# Recognizing the acidic surface of the AseR repressor

AseR is a bacterial helix-turn-helix transcriptional repressor. The site addressed here mixes carboxylates and lysines with methionine, cysteine and leucine side chains, spread over helices and a connecting loop. A binder must cover the nonpolar groups without stranding the charged ones, which give up favorable contact with water when buried.

The target sequence is: MSVDYENIAKKLKVISDPKRLKIIDMLSCDELCACEILEKFDISQPTLSHDMRKLEEVGLVSSRREGKNTYYSLNKDRLDEIEDGLKLIFHIQDDCICKV

The starting binder, a 93-residue miniprotein, is: HSPGEEELEALKAELKAELAAKIEELRAKGVSEEALRQLREALEKYPMSQVMHFKYEAQHILKLNGVPHEIMLEFLRAVRAAFHAIKDLEEAQ

Predicted structure:
């Protein structure tokens, strides 16, 4: 297993925003429609669309339309890749162990 | 003016009672009395016009108490259904 530093850094840069972290947290159990997210955050629809576009651009969120509603879901495997990579990087040992 | 404010408040009261009953049903699924107490408190903390705030807090209560995902999903989808029922009636006004 090797760490893709550039990919992890790109995704971390996008999620370093507190609002985006809360959105990810909201989506952790099930997909949600835009109206459900808007009700929680008391933000404008353009603001939400901007945040969701940022998350979607790095592959962390997917969207689909159903009628007049837009639904958002997490790409759990992509988040797990970040988590696993960070666990490897942050593991502190007497000696550095690098994997290829 | 149809449906009126009185009809909306009646719907909210009915949905709140249904959610309260669903909280008690979680006991049979192994959810601890402490988690149930926290869920009951959260349900009273927010007006039904803010039921998605309740959903978010309930999500954390269930996660922190180790409730299996399938059980959590079923409960949280019931909360989302209440949200949509309220919104549908509000839009009809």
């Amino acid at each position: 297993m090797s760490v893709d530093y550039e990919n992890i850094a790109k995704k971390l840069k996008v999620i370093s925003d507190p609002k985006r972290l809360k959105i990810i947290d909201m989506l952790s159990c099930d997909e949600l429609c835009a109206c459900e997210i808007l009700e929680k955050f008391d933000i404008s629809q353009p603001t939400l669309s901007h945040d969701m576009r940022k998350l979607e651009e790095v592959g962390l969120v997917s969207s689909r339309r159903e009628g007049k509603n837009t639904y958002y879901s997490l790409n759990k495997d992509r988040l797990d890749e970040i988590e696993d990579g960070l666990k490897l990087i942050f593991h502190i040992q007497d000696d550095c162990i690098c994997k290829v | 003016h149809s449906p009126g404010e009185e009809e909306l408040e009646a719907l909210k009261a009915e949905l709140k009672a249904e959610l309260a009953a669903k909280i008690e049903e979680l006991r049979a699924k192994g959810v601890s009395e402490e988690a149930l107490r926290q869920l009951r408190e959260a349900l009273e903390k927010y007006p039904m016009s803010q039921v998605m705030h309740f959903k978010y807090e309930a999500q954390h209560i269930l996660k922190l108490n180790g409730v299996p995902h399938e059980i959590m999903l079923e409960f949280l989808r019931a909360v989302r259904a209440a949200f949509h029922a309220i919104k549908d009636l509000e839009e009809a006004q």

Nothing here was assayed: all structures and effects on binding are a model's predictions.

The binder's helix 3 lies along the target's Asp25, Met26 and Lys40. Its helix 4 meets the target's Cys29 and Asp30 in the loop, then Cys35, Glu36 and Glu39. Every swap is in the binder, and each mutant is compared with the parent, the best design up to that point.

## M52Y/R77N/R80Y

The M52Y/R77N/R80Y mutant underperforms in silico by a wide margin. In the parent, Met52 of helix 3 rests against the target's Glu36 and Glu39. On helix 4, Arg77 pairs with the target's Asp30, and Arg80 with Asp30 and Glu36. The swaps remove positive charge and introduce rigid rings, but the mutant cannot be placed reliably on the target, so the cause remains open.

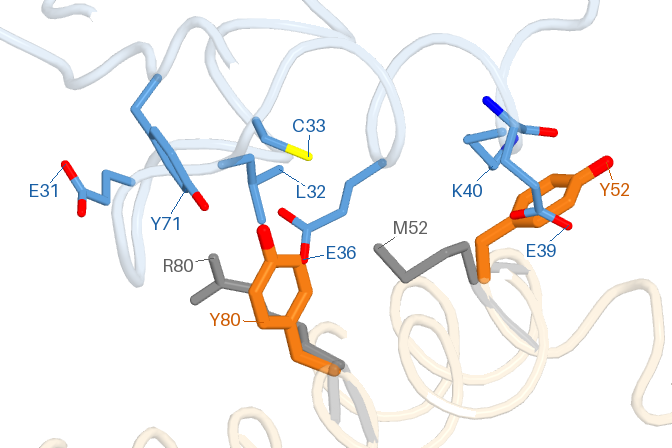
R80Y and M52Y, overlaid on the parent's pose near the target's Leu32, Glu36 and Glu39, with old side chains gray, new ones orange and target residues blue. Here and below, any dashes link polar atoms that lie close in one sampled model; only those that persist from model to model count as bonds in the text.

## K63M

K63M leaves predicted binding about the same. Lys63, on helix 3, forms a salt bridge with the target's Asp25 and a hydrogen bond to Ser28, whereas methionine only grazes Ser28. The binder's His53 meanwhile gains a hydrogen bond to the target's Lys40 backbone. The ion pair seems dispensable, perhaps because it scarcely repays the cost of shedding water. The parent stays.

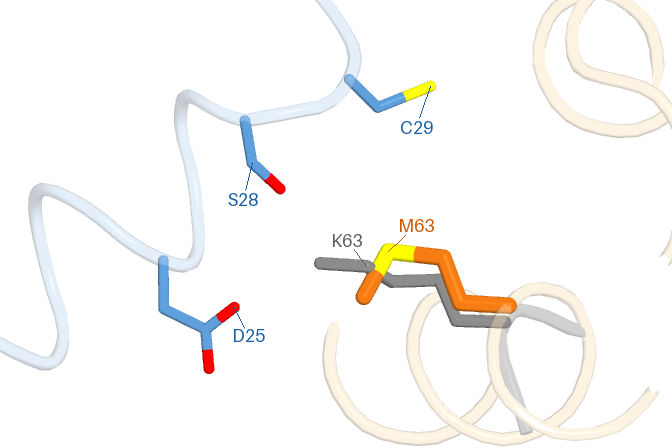
K63M beside the target's Asp25, Ser28 and Cys29.

## H69F

The calculation is indifferent to H69F. Histidine and phenylalanine at this helix 4 position both lie against the target's Cys29, suggesting that either ring is adequate cover. The swap is not adopted here.

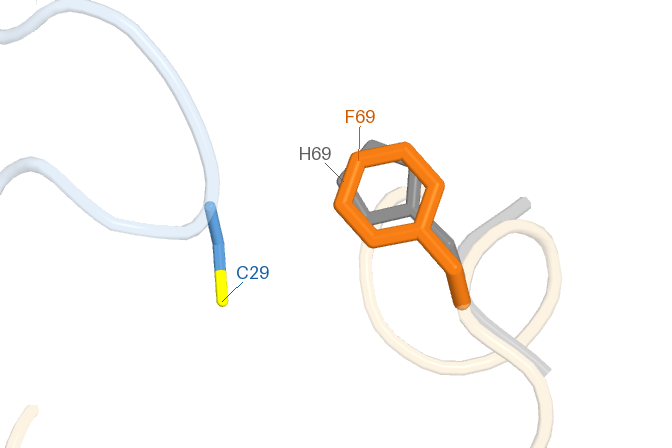
H69F beside the target's Cys29.

## Y56M

Y56M performs on a par with the parent in silico and is set aside. Tyr56, on helix 3, hydrogen-bonds to the target's Asp25 and lies against Asp25, Met26 and Lys40. Methionine retains only the packing with Asp25 and Met26, which may therefore be the useful part of tyrosine's role.

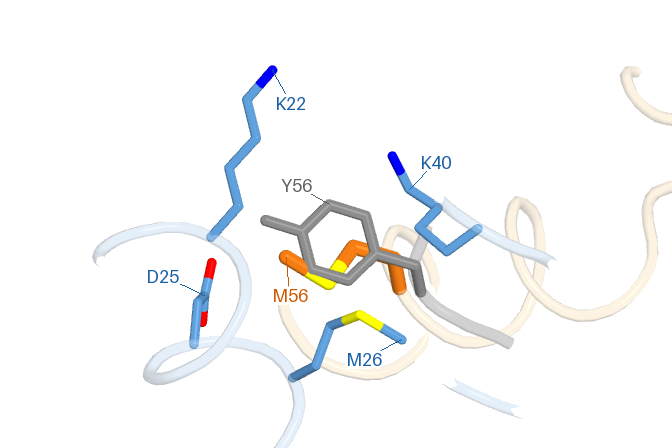
Y56M among the target's Lys22, Asp25, Met26 and Lys40.

## K55R

K55R is predicted to improve binding and becomes the parent. Lys55, on helix 3, only brushes the target's Met26 and Leu32, while arginine settles against Leu32. The binder's His53 also hydrogen-bonds to the target's Lys40 backbone. Since the charge is unchanged, shape is the likely advantage: arginine reaches farther, and its flat guanidinium group can lie against a nonpolar surface.

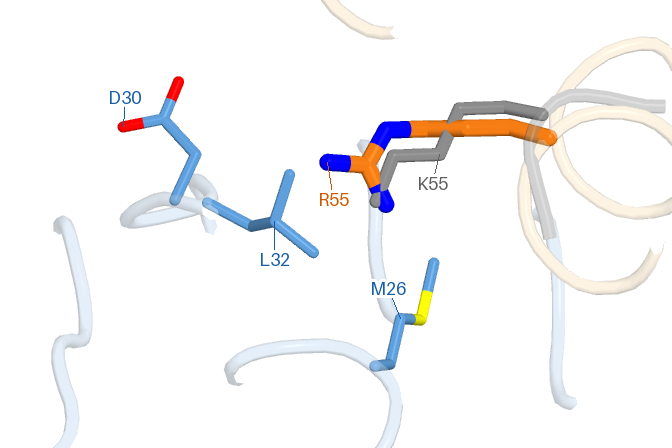
K55R near the target's Met26, Asp30 and Leu32.

## Q59I/H60N/K87R

Predicted binding is weaker for Q59I/H60N/K87R, so the parent stands. On helix 3, Gln59 hydrogen-bonds to the target's Asp25 and Ser28, and His60 to Asp25. Isoleucine cannot make such bonds and leans on the target's Met26 instead, while asparagine hardly reaches Asp25. The binder's Tyr56 loses its bond to Asp25 too. On helix 4, Arg87 contacts the target's Cys35 in place of Lys87's salt bridge with Glu39.

Stripping Asp25 of polar partners plausibly outweighs the contacts gained, though no swap can be blamed individually.

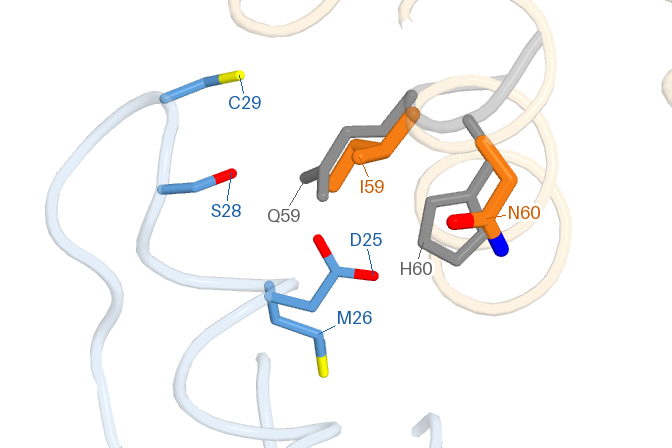
Q59I and H60N near the target's Asp25, Met26, Ser28 and Cys29.

## F83H

The calculation strongly disfavors F83H, and it is discarded. Phe83, on helix 4, spans the target's Cys35, Glu36 and Glu39, whereas histidine contacts only Glu39. Glutamates have nonpolar methylene groups behind their charges, and together with the cysteine these probably form a shelf that a smaller, more polar ring covers poorly.

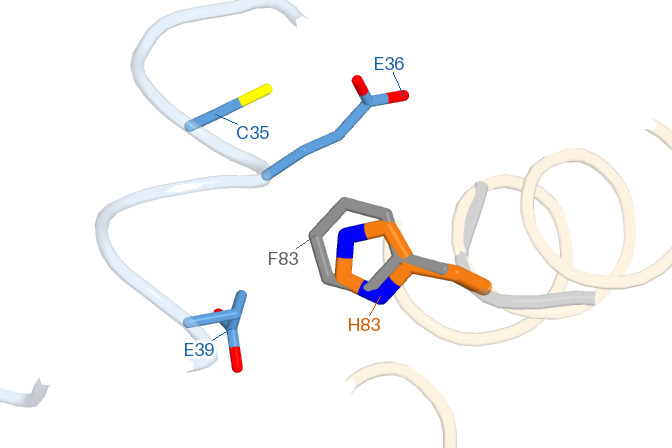
F83H beside the target's Cys35, Glu36 and Glu39.

## Q50Y/M52K/H60W

Q50Y/M52K/H60W is predicted to impair binding severely and is dropped. In the parent, the loop residue Gln50 skims the target's Glu39, Met52 packs against Glu36 and Glu39, and His60 bonds to Asp25. Burying a lysine or accommodating larger rings could be costly, but with no dependable structure for this complex, these possibilities cannot be separated.

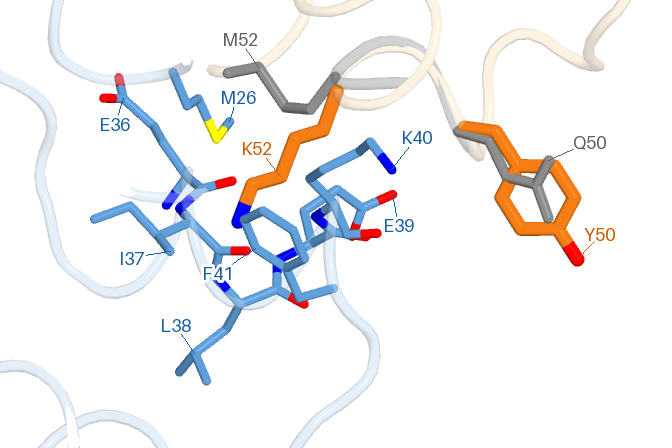
M52K and Q50Y, overlaid on the parent's pose near the target's Met26, Glu36, Glu39 and Lys40.

## R80S

R80S outperforms the parent in silico and replaces it. Arg80 forms salt bridges with the target's Asp30 and Glu36 and a hydrogen bond to the Glu31 backbone. Serine offers just a hydrogen bond to Glu36, and the binder's His84 loses its own bond to that residue.

The contacts alone do not explain the gain. One possibility is that immobilizing and dehydrating a long, charged side chain here costs more than its interactions return.

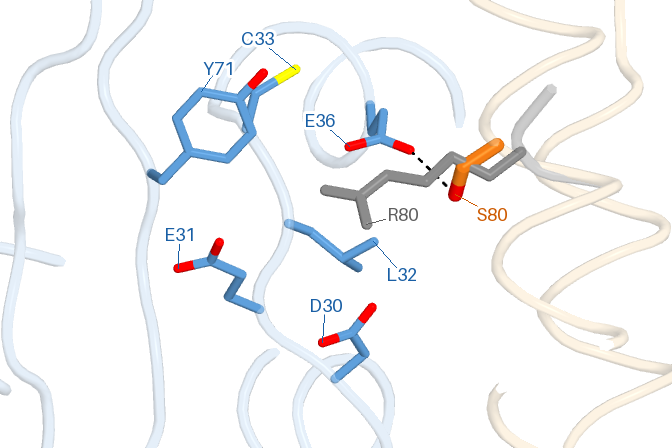
R80S near the target's Asp30, Glu31, Leu32 and Glu36.

## K12R/H69F/K87H

The calculation favors K12R/H69F/K87H, and all three swaps pass into the new parent. Position 12, on helix 1, has no persistent target contact with either side chain. Phe69 covers the target's Cys29 as histidine did. His87 gives up the salt bridge with the target's Glu39 and only grazes Cys35, while the binder's His84 gains packing against the target's Cys33 and recovers its hydrogen bond to Glu36.

Better seating of His84 may underlie the gain. H69F alone was neutral in an earlier parent, and no single swap can be credited.

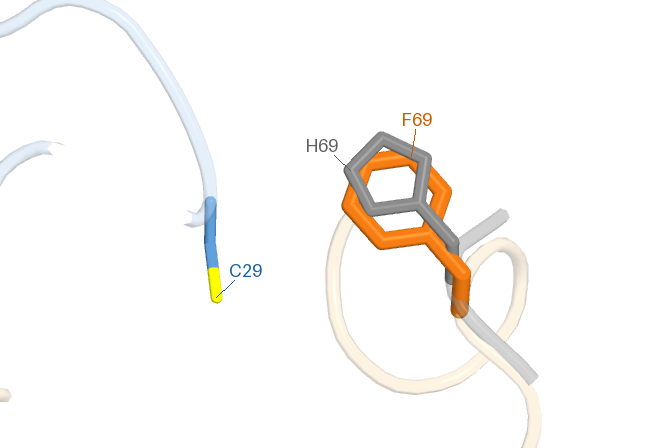
H69F against the target's Cys29.

## H53K

With H53K, predicted binding is essentially unchanged, and histidine is retained. His53, on helix 3, packs against the target's Lys40 and hydrogen-bonds to its backbone. Lysine does the same, adding a bond to the target's Glu39 backbone and a salt bridge with Asp42. These additions bring no evident benefit, possibly because water competes well for them.

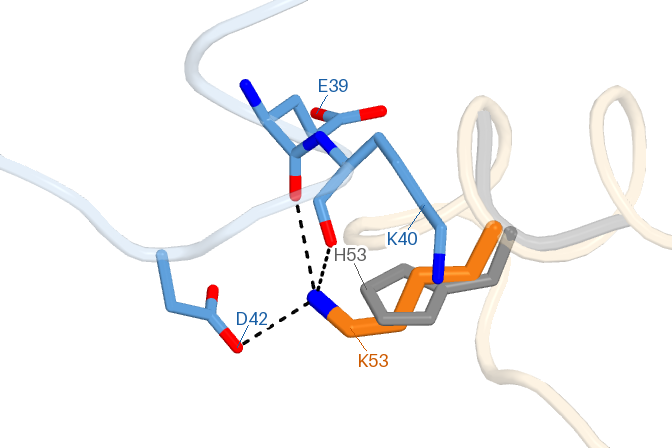
H53K near the target's Glu39, Lys40 and Asp42.

## F83M

F83M is disfavored by the calculation, so Phe83 remains. Methionine reaches the same target residues, Cys35, Glu36 and Glu39, but the binder's His84 no longer packs against the target's Cys33. The penalty is milder than with histidine. Together, the two swaps suggest that this position rewards both nonpolar character and a broad, rigid face.

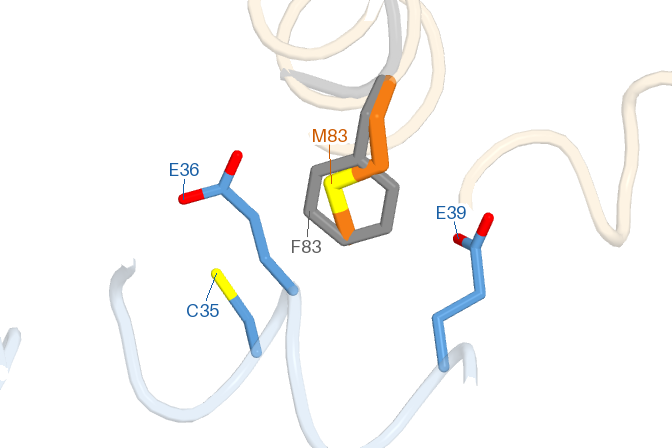
F83M beside the target's Cys35, Glu36 and Glu39.

## M52Y/L73E/R77D

Predicted binding is far weaker for M52Y/L73E/R77D, which is not kept. The parent's Met52 nestles among the target's Met26, Glu36, Glu39 and Lys40. On helix 4, Leu73 rests against the target's Asp30 and Arg77 pairs with it. Acids at both positions would be expected to repel Asp30, and tyrosine may crowd the space methionine fills. Both ideas are inferences, since the mutant finds no reliable binding orientation.

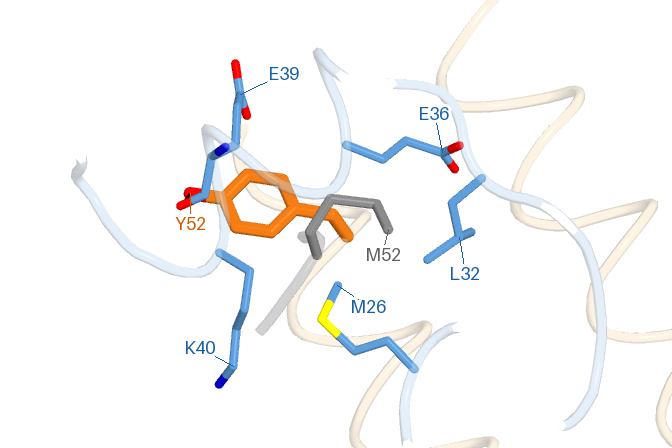
M52Y near the target's Met26, Leu32, Glu36, Glu39 and Lys40.

## H53D

H53D underperforms in silico and is rejected. Aspartate forms a salt bridge with the target's Lys40 but forfeits histidine's packing and backbone hydrogen bond there. The binder's Met52 also loses contact with the target's Met26. Histidine and lysine can both donate a hydrogen bond to a backbone carbonyl, and aspartate's inability to do so may explain the difference.

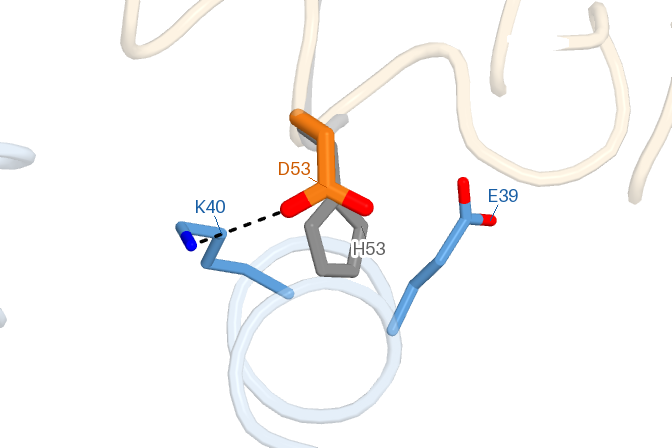
H53D beside the target's Glu39 and Lys40.

## Y56F/L73R/S80R

Y56F/L73R/S80R is predicted to impair binding, leaving the parent in place. Phe56 keeps tyrosine's packing and adds the target's Lys22, but cannot hydrogen-bond to Asp25. Arg73 makes only glancing contact with the target's Asp30, where leucine sat snugly. Arg80 restores its salt bridges with Asp30 and Glu36.

Elsewhere, the binder's Val51, Met52 and His84 lose contact with the target's Glu39, Met26 and Cys33, respectively. The result agrees with the earlier preference for serine at 80, although the other swaps may share responsibility.

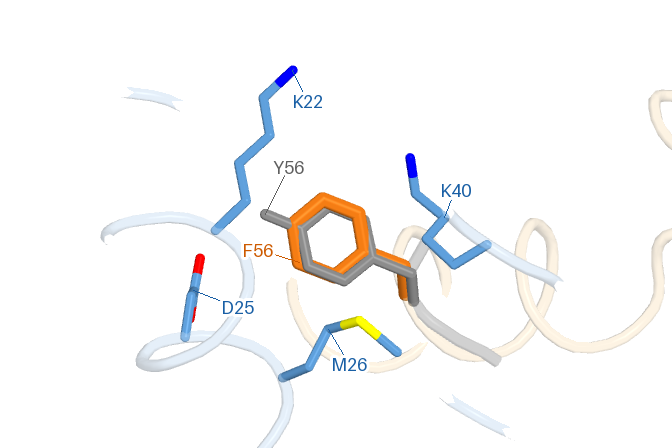
Y56F among the target's Lys22, Asp25, Met26 and Lys40.

## S49A

S49A is neither favored nor disfavored by the calculation and is not carried forward. Serine and alanine at this loop position both merely skim the target's Glu39, so the hydroxyl appears to contribute little. The binder's Tyr56 loses its packing against the target's Asp25 without apparent cost.

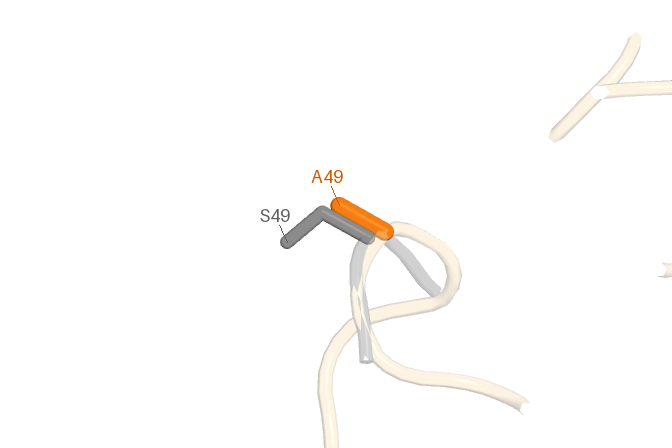
S49A, with no target residue close enough to be drawn.

## The resulting design

The best design carries K12R/K55R/H69F/R80S/K87H. Its predicted binding is far stronger than the starting binder's, and its interface is modelled with confidence.

Its sequence is: HSPGEEELEALRAELKAELAAKIEELRAKGVSEEALRQLREALEKYPMSQVMHFRYEAQHILKLNGVPFEIMLEFLRAVSAAFHAIHDLEEAQ

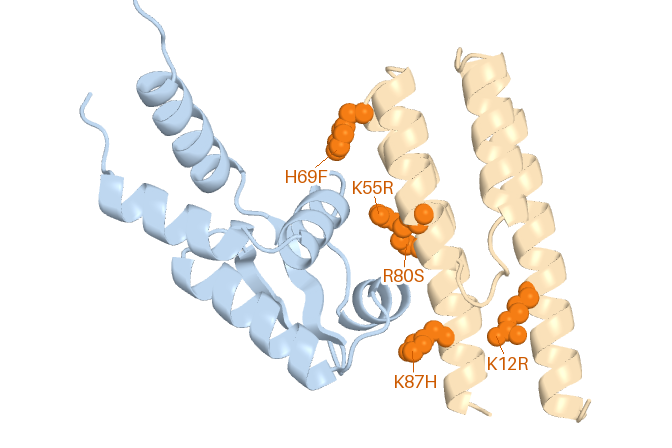
The final complex, with the target pale blue, the binder pale orange and side chains that differ from the start shown as orange spheres.

## What AseR asks of a binder

The predictions favor close packing and well-placed hydrogen bonds over simply adding ion pairs. On the binder's helix 4, they favor a nonpolar aromatic ring at 83, across the target's Cys35, Glu36 and Glu39, and serine over arginine at 80, facing Glu36. On helix 3, they favor arginine at 55 against the target's Leu32, and a hydrogen-bond donor at 53 for the Lys40 backbone. Positions 56, 63 and 69 tolerate the nonpolar replacements tried singly.

Other preferences rest on combined swaps and are less certain. The better-performing designs keep flexible, nonpolar Met52, polar Gln59 and His60 facing the target's Asp25, and Leu73 and Arg77 beside the target's Asp30. The calculations argue against histidine or methionine at 83 and aspartate at 53. More tentatively, they discourage tyrosine or lysine at 52, acids next to the target's Asp30, and removing several of Asp25's hydrogen-bond partners at once.